User: How does this starting nanobody sit on its target, the methylated-DNA--[protein]-cysteine S-methyltransferase from Methylophilaceae?

Target: MTHTFDAIVPAPFGAVGIRTQDDFLVALELLAKPHAEQVSGDPFVQYIASRISQYLRDPTASLDIPIAIKGTPFQKRVWKAIAAVPAGKTITYGELADRVGSGPRAVANVCGANQVPLVIPCHRVVAKNGLGGFMQGKENGLAVKIWLLDHEAGI

Starting design: QWQLVESGGGLVQAGGSLRLSCTASGFTFHILFMGWYRQTAGNEREWVALIVSNGLTEYADSVKGRFTISRDNAKNTVYLQMNSLKPEDTAVYYCTALEEDRRRFSLTEYWGQGTPVTVSS

Co-folded model of the target and the binder:
Amino acid sequence: MTHTFDAIVPAPFGAVGIRTQDDFLVALELLAKPHAEQVSGDPFVQYIASRISQYLRDPTASLDIPIAIKGTPFQKRVWKAIAAVPAGKTITYGELADRVGSGPRAVANVCGANQVPLVIPCHRVVAKNGLGGFMQGKENGLAVKIWLLDHEAGI
Amino acid sequence: QWQLVESGGGLVQAGGSLRLSCTASGFTFHILFMGWYRQTAGNEREWVALIVSNGLTEYADSVKGRFTISRDNAKNTVYLQMNSLKPEDTAVYYCTALEEDRRRFSLTEYWGQGTPVTVSS
């Protein structure tokens, strides 16, 4: 867990921490417990924090935020496929795997490696008969996933 | 005043079955999910199962295939059907509910008083 965020935005499940570099979002962390709000003096960081705050109140608010994340060509194909799942919809690990020519376990590992959840909406990827994992099994990760899915179901 | 009322606990022999129920009432806002935890003496509470408002369910690995959680929406009641019980399932079982308070921008977890289950060998 990194202790250095550029901003921390309050959320019903706790908070969202972000880091930026060179006018790109490079990391986003869903925090499953309350944190003190942290406001940045940097206008780009303020813009990103504002977009996230808007989404947390309105699931139709766009999160088409510029990102710069690292990954293999396979990881990037999987993240691109996840990004195509609209708010209010879900896709199973099996369906995602079929779209990228892989297996469900491989795509699940890529979901867990997501550096910018929400913007790459891995919470919209679910198991066939349940929710699947979230936040690599970290404390209260399922509650965060359930909140995000319920938030978007109101669309 | 909110309430979570559990029932169905008791003493049962290994291999037997019990059905727990939990009725929720008096909640002001949206319940995102209800579920069950259990606690043995001297240990932290262990998550057992949950059911989401949309009907999806999840189980702890230790109970998969033996326990089934279900809901009666008309009664605002969740059930935990516990089959093939083992002495290791002996615990106090707590009903829980996670409520979203949109006005306070927060989630709150509520707990019942617990119902004891004893599985004799």

Model: It covers a target helix and neighbouring loops. Binder L32, F33, W47, L50 and V52 lie along the helix, over target L142, A143, I146 and W147. Binder H30 and R102 make polar contacts with target D150, CDR2 meets the loop at target L131, and CDR3 reaches the loop at target P12. Numbering is sequential along each chain, not by an antibody scheme. All structures and outcomes here are computed predictions, not measurements.

User: What does the mutant E100L/S106R do?

Model: Binder E100 rests against target W147 and hydrogen-bonds to it, while binder S106 grazes target P12. The mutant ranks far lower than the starting design, which remains the template, the best design so far and the base for each edit. No reliable binding arrangement emerges, and the effects of the two edits cannot be separated here.

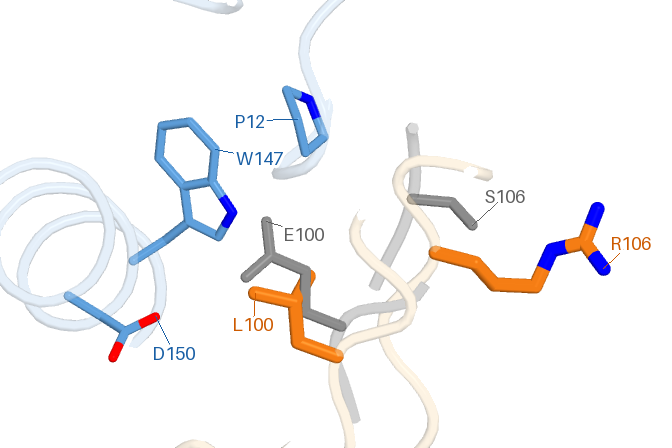
E100L/S106R is shown near target P12, W147 and D150, with old side chains gray, new ones orange and target residues blue. Here and below, any dashes link polar atoms that lie close in one sampled model; the text counts only contacts that most of the models share.

User: And E100I alone?

Model: This removes the same hydrogen bond to target W147, along with a negative charge close to target D150. It is expected to reduce affinity sharply, and the binder's placement becomes uncertain. Any relief of charge repulsion apparently cannot make up for a branched hydrocarbon fitting poorly here.

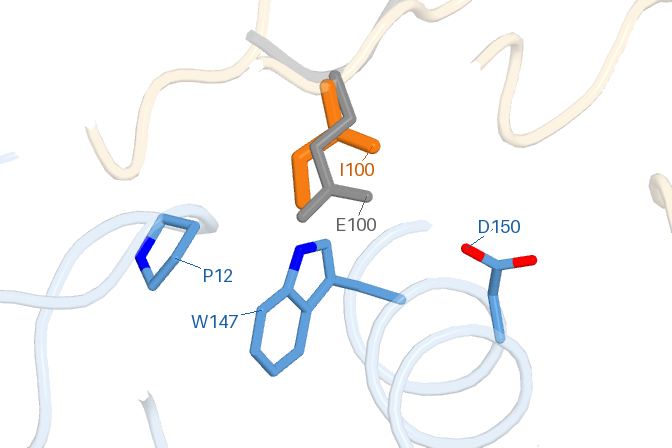
E100I is shown with target P12, W147 and D150.

User: What about L32I in CDR1?

Model: Binder L32 lies against target W147 and D150. The mutant is a poorer predicted binder. Isoleucine keeps those neighbours and adds target I146, so the contacts do not explain the decline.

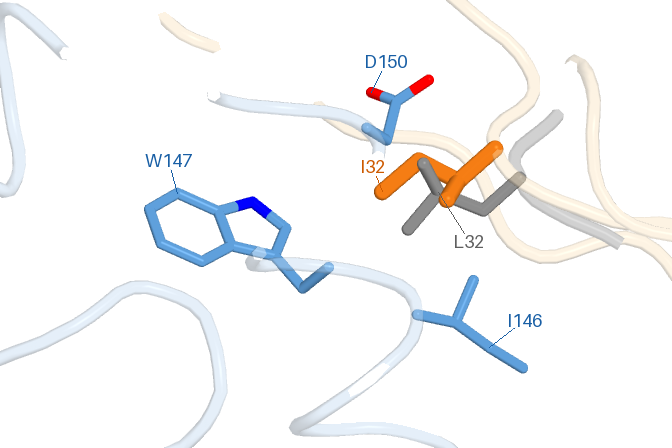
L32I appears beside target I146, W147 and D150.

User: How does F105V/S106R fare?

Model: Binder F105 in CDR3 covers target A11, P12, L56 and R57, and binder S106 sits at the edge of target P12. This mutant is predicted to bind much more weakly, with no dependable pose. Valine may be too small to span the patch, though the accompanying edit clouds that reading.

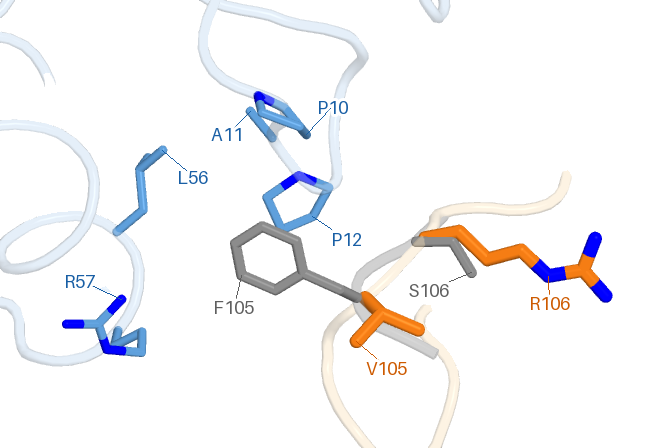
F105V/S106R is shown with target P10, A11, P12, L56 and R57.

User: What happens with F33G/E100Y?

Model: Binder F33 contacts target A143 and I146, and binder E100 meets target W147. The pair is expected to enhance affinity and becomes the template. Binder Y100 lies against target P12 and W147. The glycine makes no lasting contact, but binder L98 takes over target A143 and I146, and binder L56 gains target G130. Tyrosine plausibly supplies a broad surface without repelling target D150, while glycine may make room for binder L98. Neither edit can be credited alone.

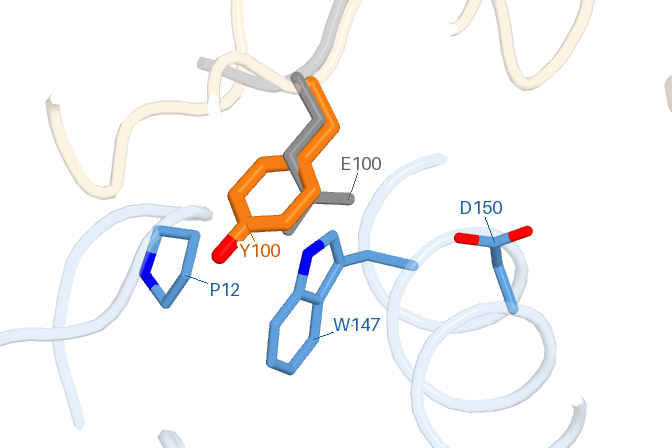
E100Y is shown with target P12, W147 and D150.

User: On that template, what does F105W/L107Y do?

Model: Binder F105 spans target A11, P12, L56 and R57. Binder L107 nestles among target P12, F13 and W147, with a backbone hydrogen bond to that proline. The mutant ranks far lower and cannot be placed with confidence. Both side chains grow, so crowding is a possible cause.

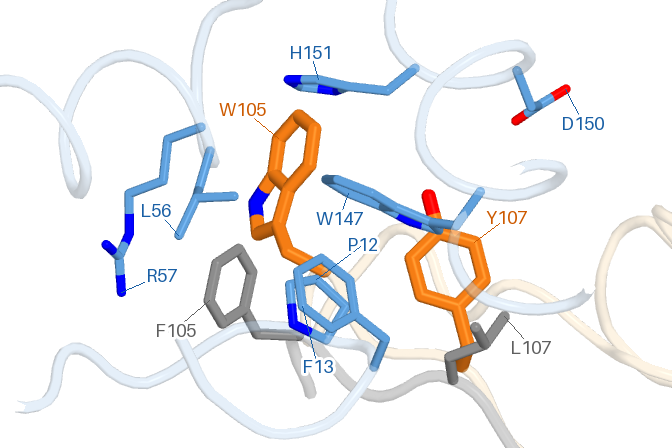
F105W/L107Y is laid onto the template's pose near target P12, F13, L56, R57 and W147.

User: And N54R in CDR2?

Model: Binder N54 has no consistent contact with the target. The edit is expected to reduce affinity. Arginine only brushes target L149 and A153, and a backbone hydrogen bond between binder T57 and target L131 disappears. The long side chain seems to gain little, but the cause of the decline is uncertain.

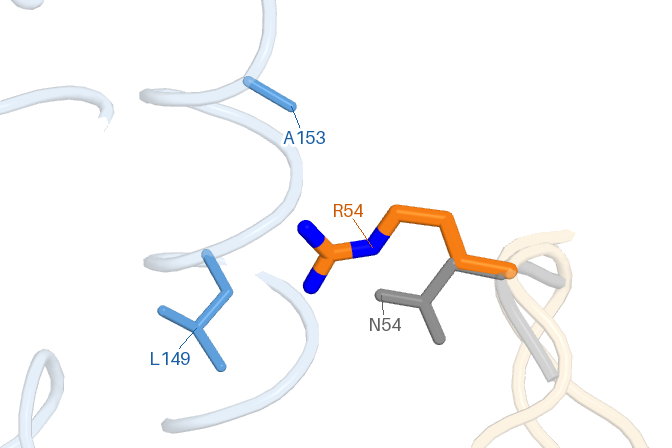
N54R appears with target L149 and A153.

User: What comes of L98I/Y100S?

Model: Binder L98 touches target A143 and I146, and binder Y100 touches target P12 and W147. This is a much poorer predicted binder. Isoleucine retains only target A143, and serine scarcely reaches target W147. Thinner packing over the helix is the likely reason, with each edit's share unknown.

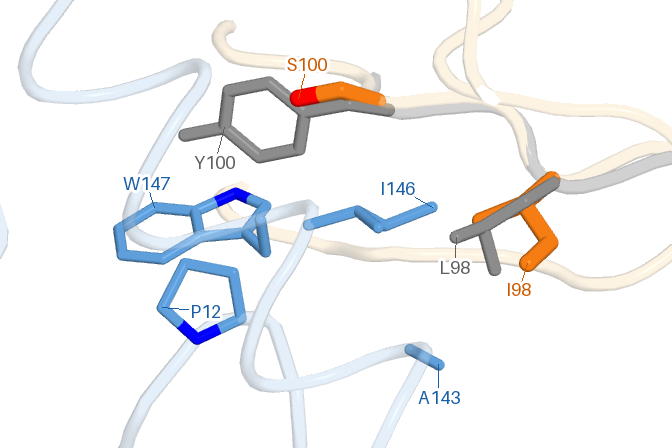
L98I/Y100S is shown with target P12, A143, I146 and W147.

User: How does L32I behave with F33G/E100Y present?

Model: Binder L32 now contacts target I146, W147 and D150. The mutant ranks lower than the template. Isoleucine meets the same residues, so the contacts offer no explanation. Its branch next to the backbone may fit less comfortably in both backgrounds.

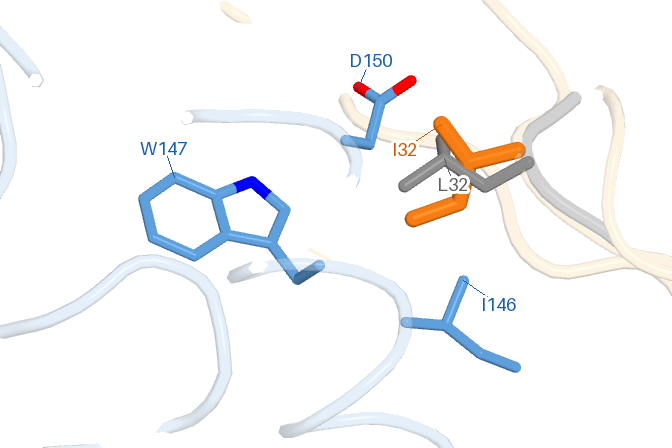
L32I is drawn against target I146, W147 and D150.

User: What about Y100L?

Model: The ring of binder Y100 bridges target P12 and W147. With leucine, the nanobody is predicted to bind far more weakly, and its position is unresolved. Hydrophobicity alone seems insufficient here. Tyrosine's reach and polar tip, features glutamate partly shares, may matter.

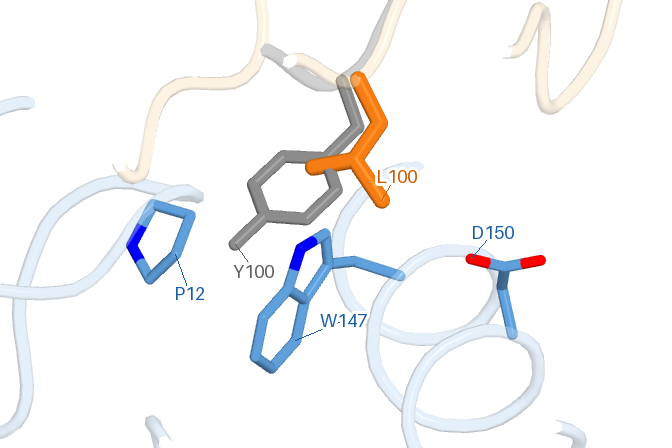
Y100L is shown with target P12, W147 and D150.

User: And L107W?

Model: Binder L107 sits between target P12, F13 and W147. A large reduction in affinity is expected, and no trustworthy pose emerges. Tryptophan is probably too bulky for this space, and might also disturb the backbone hydrogen bond to target P12.

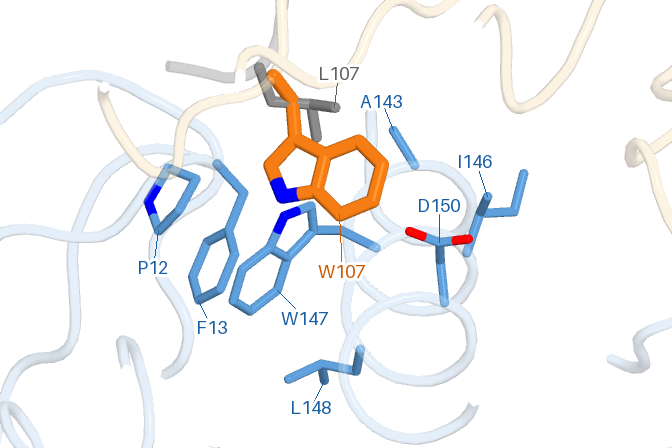
L107W is laid onto the template's pose near target P12, F13, A143, I146 and W147.

User: What does F105R do?

Model: Binder F105 rests on target A11, P12, L56 and R57. The mutant ranks much lower. Arginine keeps target P12 and R57 and hydrogen-bonds to the backbone of target L56, but no longer packs against that leucine or target A11. Binder L107 also loses its packing with target P12. The new bond probably cannot repay the lost nonpolar contact, particularly with a positive charge beside target R57.

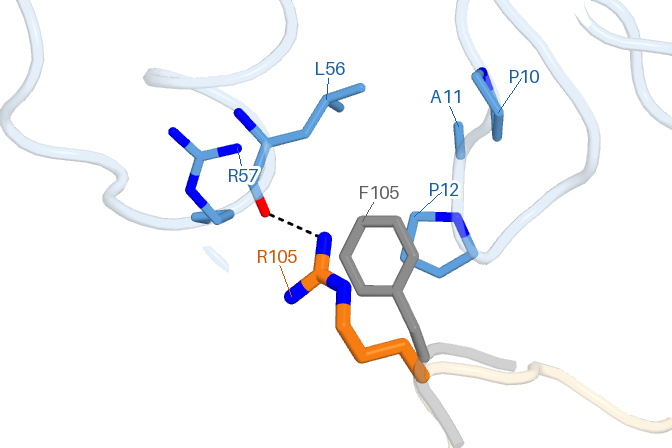
F105R appears with target P10, A11, P12, L56 and R57.

User: How about L56F, at the binder's own L56?

Model: This CDR2 leucine lies on target G130 and L131. Predicted affinity is about unchanged, and the template keeps leucine. Phenylalanine adds target V126, while binder T57 loses its backbone hydrogen bond to target L131. The gain and loss may offset each other.

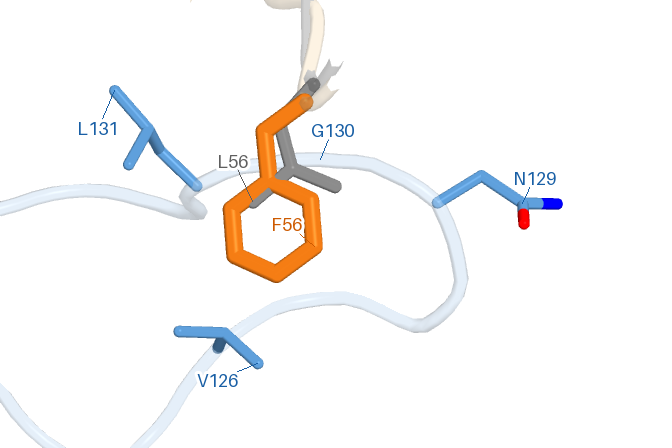
Binder L56F is shown with target V126, N129, G130 and L131.

User: What happens with E58D/Y100L?

Model: Binder E58 hydrogen-bonds to the backbone of target L131 and G132 and also touches target L142. Binder Y100 covers target P12 and W147. The mutant is a far poorer predicted binder, without a convincing pose. Y100L does that by itself, so this says little about the shorter aspartate.

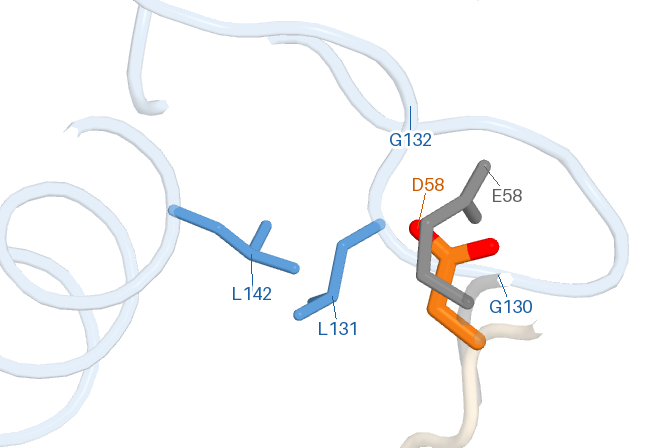
E58D is shown with target G130, L131, G132 and L142.

User: And V52M/E58T?

Model: Binder V52 touches target L131 and I146, while binder E58 holds the backbone of target L131 and G132. Together the edits are expected to reduce affinity greatly. Methionine adds target L149, and binder T57 gains a hydrogen bond to the backbone of target N129. Binder T58 keeps the bond to target G132 but loses the one to L131. A looser hold on the loop or crowding by methionine could be responsible.

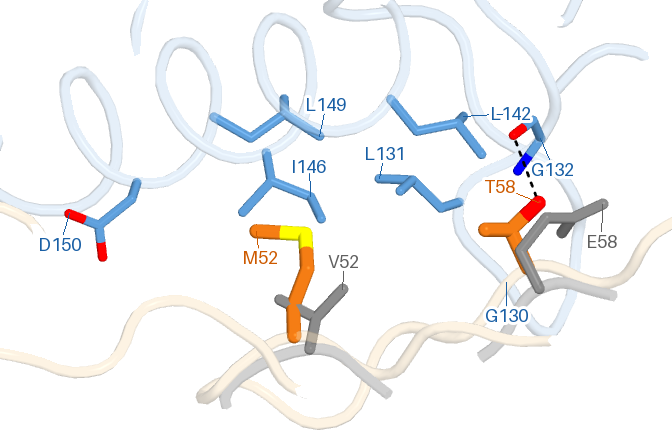
V52M/E58T appears with target L131, G132, L142, I146 and L149.

User: How does L32M/F105W fare?

Model: Binder L32 meets target I146, W147 and D150, and binder F105 meets target A11, P12, L56 and R57. The mutant ranks far lower and has no reliable placement. F105W/L107Y behaves alike, which casts suspicion on tryptophan, but neither pair isolates it.

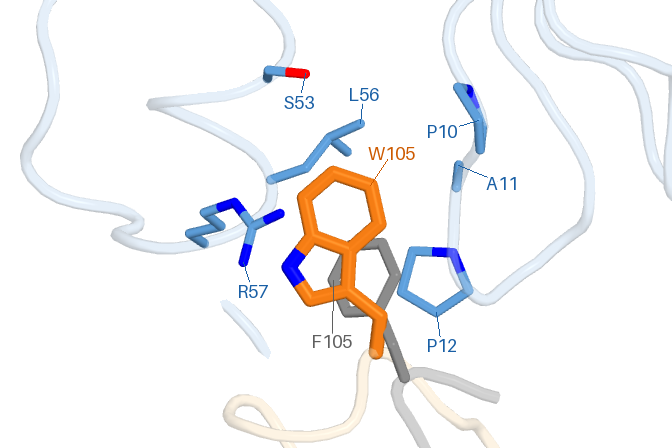
F105W is shown with target A11, P12, S53, L56 and R57.

User: What does S106R do alone?

Model: Binder S106 only skims target P12. This mutant is predicted to bind more tightly and becomes the template. Arginine touches that proline just as lightly, so the contacts do not account for the gain. The result suggests that the partner edits drive the losses in E100L/S106R and F105V/S106R, although the background differs.

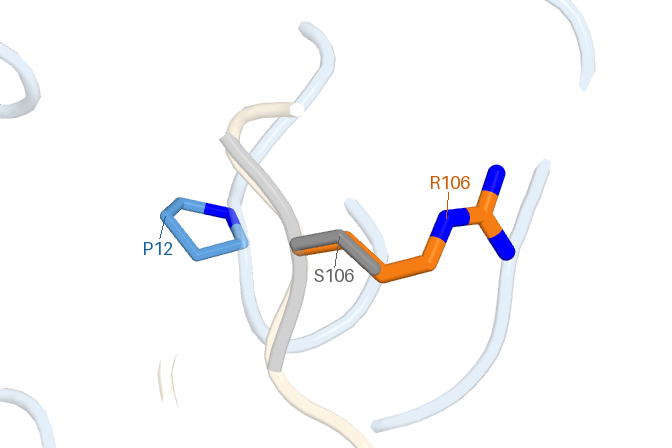
S106R is shown beside target P12.

User: And N54R with S106R in place?

Model: Binder N54 still makes no stable contact with the target. The mutant ranks lower, so the template keeps asparagine. Arginine finds no lasting partner either, leaving the decline unexplained.

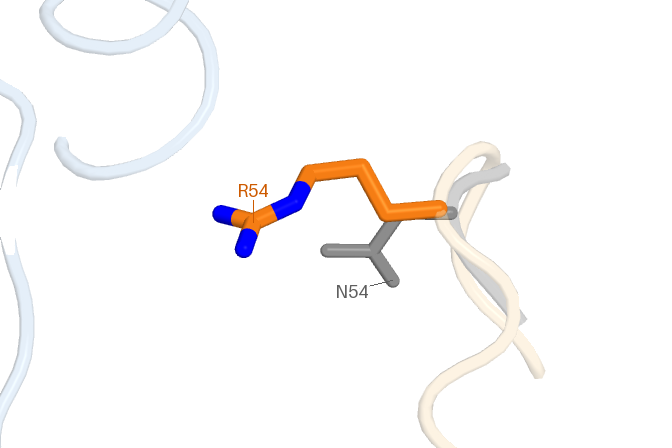
N54R is shown with no target residue near enough to draw.

User: Which design is best overall, and what does this target want from a binder?

Model: The best carries F33G/E100Y/S106R. It ranks far higher than the starting design, and its interface is predicted with confidence.

Final design: QWQLVESGGGLVQAGGSLRLSCTASGFTFHILGMGWYRQTAGNEREWVALIVSNGLTEYADSVKGRFTISRDNAKNTVYLQMNSLKPEDTAVYYCTALEYDRRRFRLTEYWGQGTPVTVSS

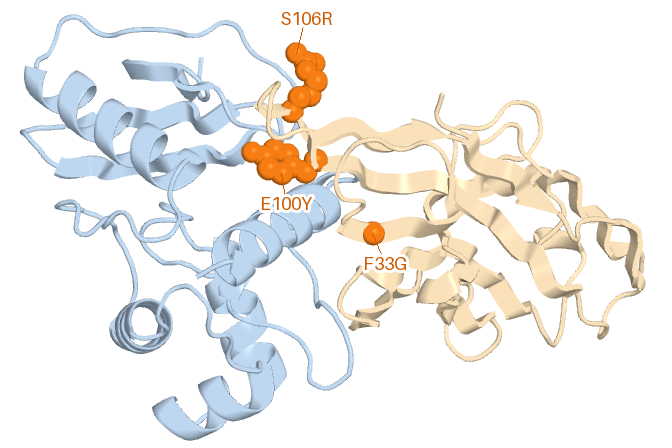
The final complex is shown with the target pale blue, the binder pale orange and side chains that differ from the start as orange spheres.

The predictions favor a closely fitted nonpolar surface over target L142, A143, I146 and W147, supplied by binder L32, W47, L50, V52 and L98. Around target P12 they favor tyrosine at binder position 100, paired with glycine at 33, along with phenylalanine at 105 and leucine at 107. Hydrogen bonds frame this packing: binder H30 to target D150, binder E58 to the backbone of target L131 and G132, and the backbone of binder L107 to target P12. At the rim, binder position 106 prefers arginine to serine for unclear reasons, and binder position 56 accepts leucine or phenylalanine.

In the binder, the predictions argue against leucine or isoleucine at 100, isoleucine at 32, tryptophan at 107, and arginine at 54 or 105. Shortening binder E58, putting serine at 100, or replacing F105 with valine or tryptophan also looks unfavorable, though that evidence comes only from paired edits. Across this site, the shape of a side chain appears to matter more than how many target residues it reaches.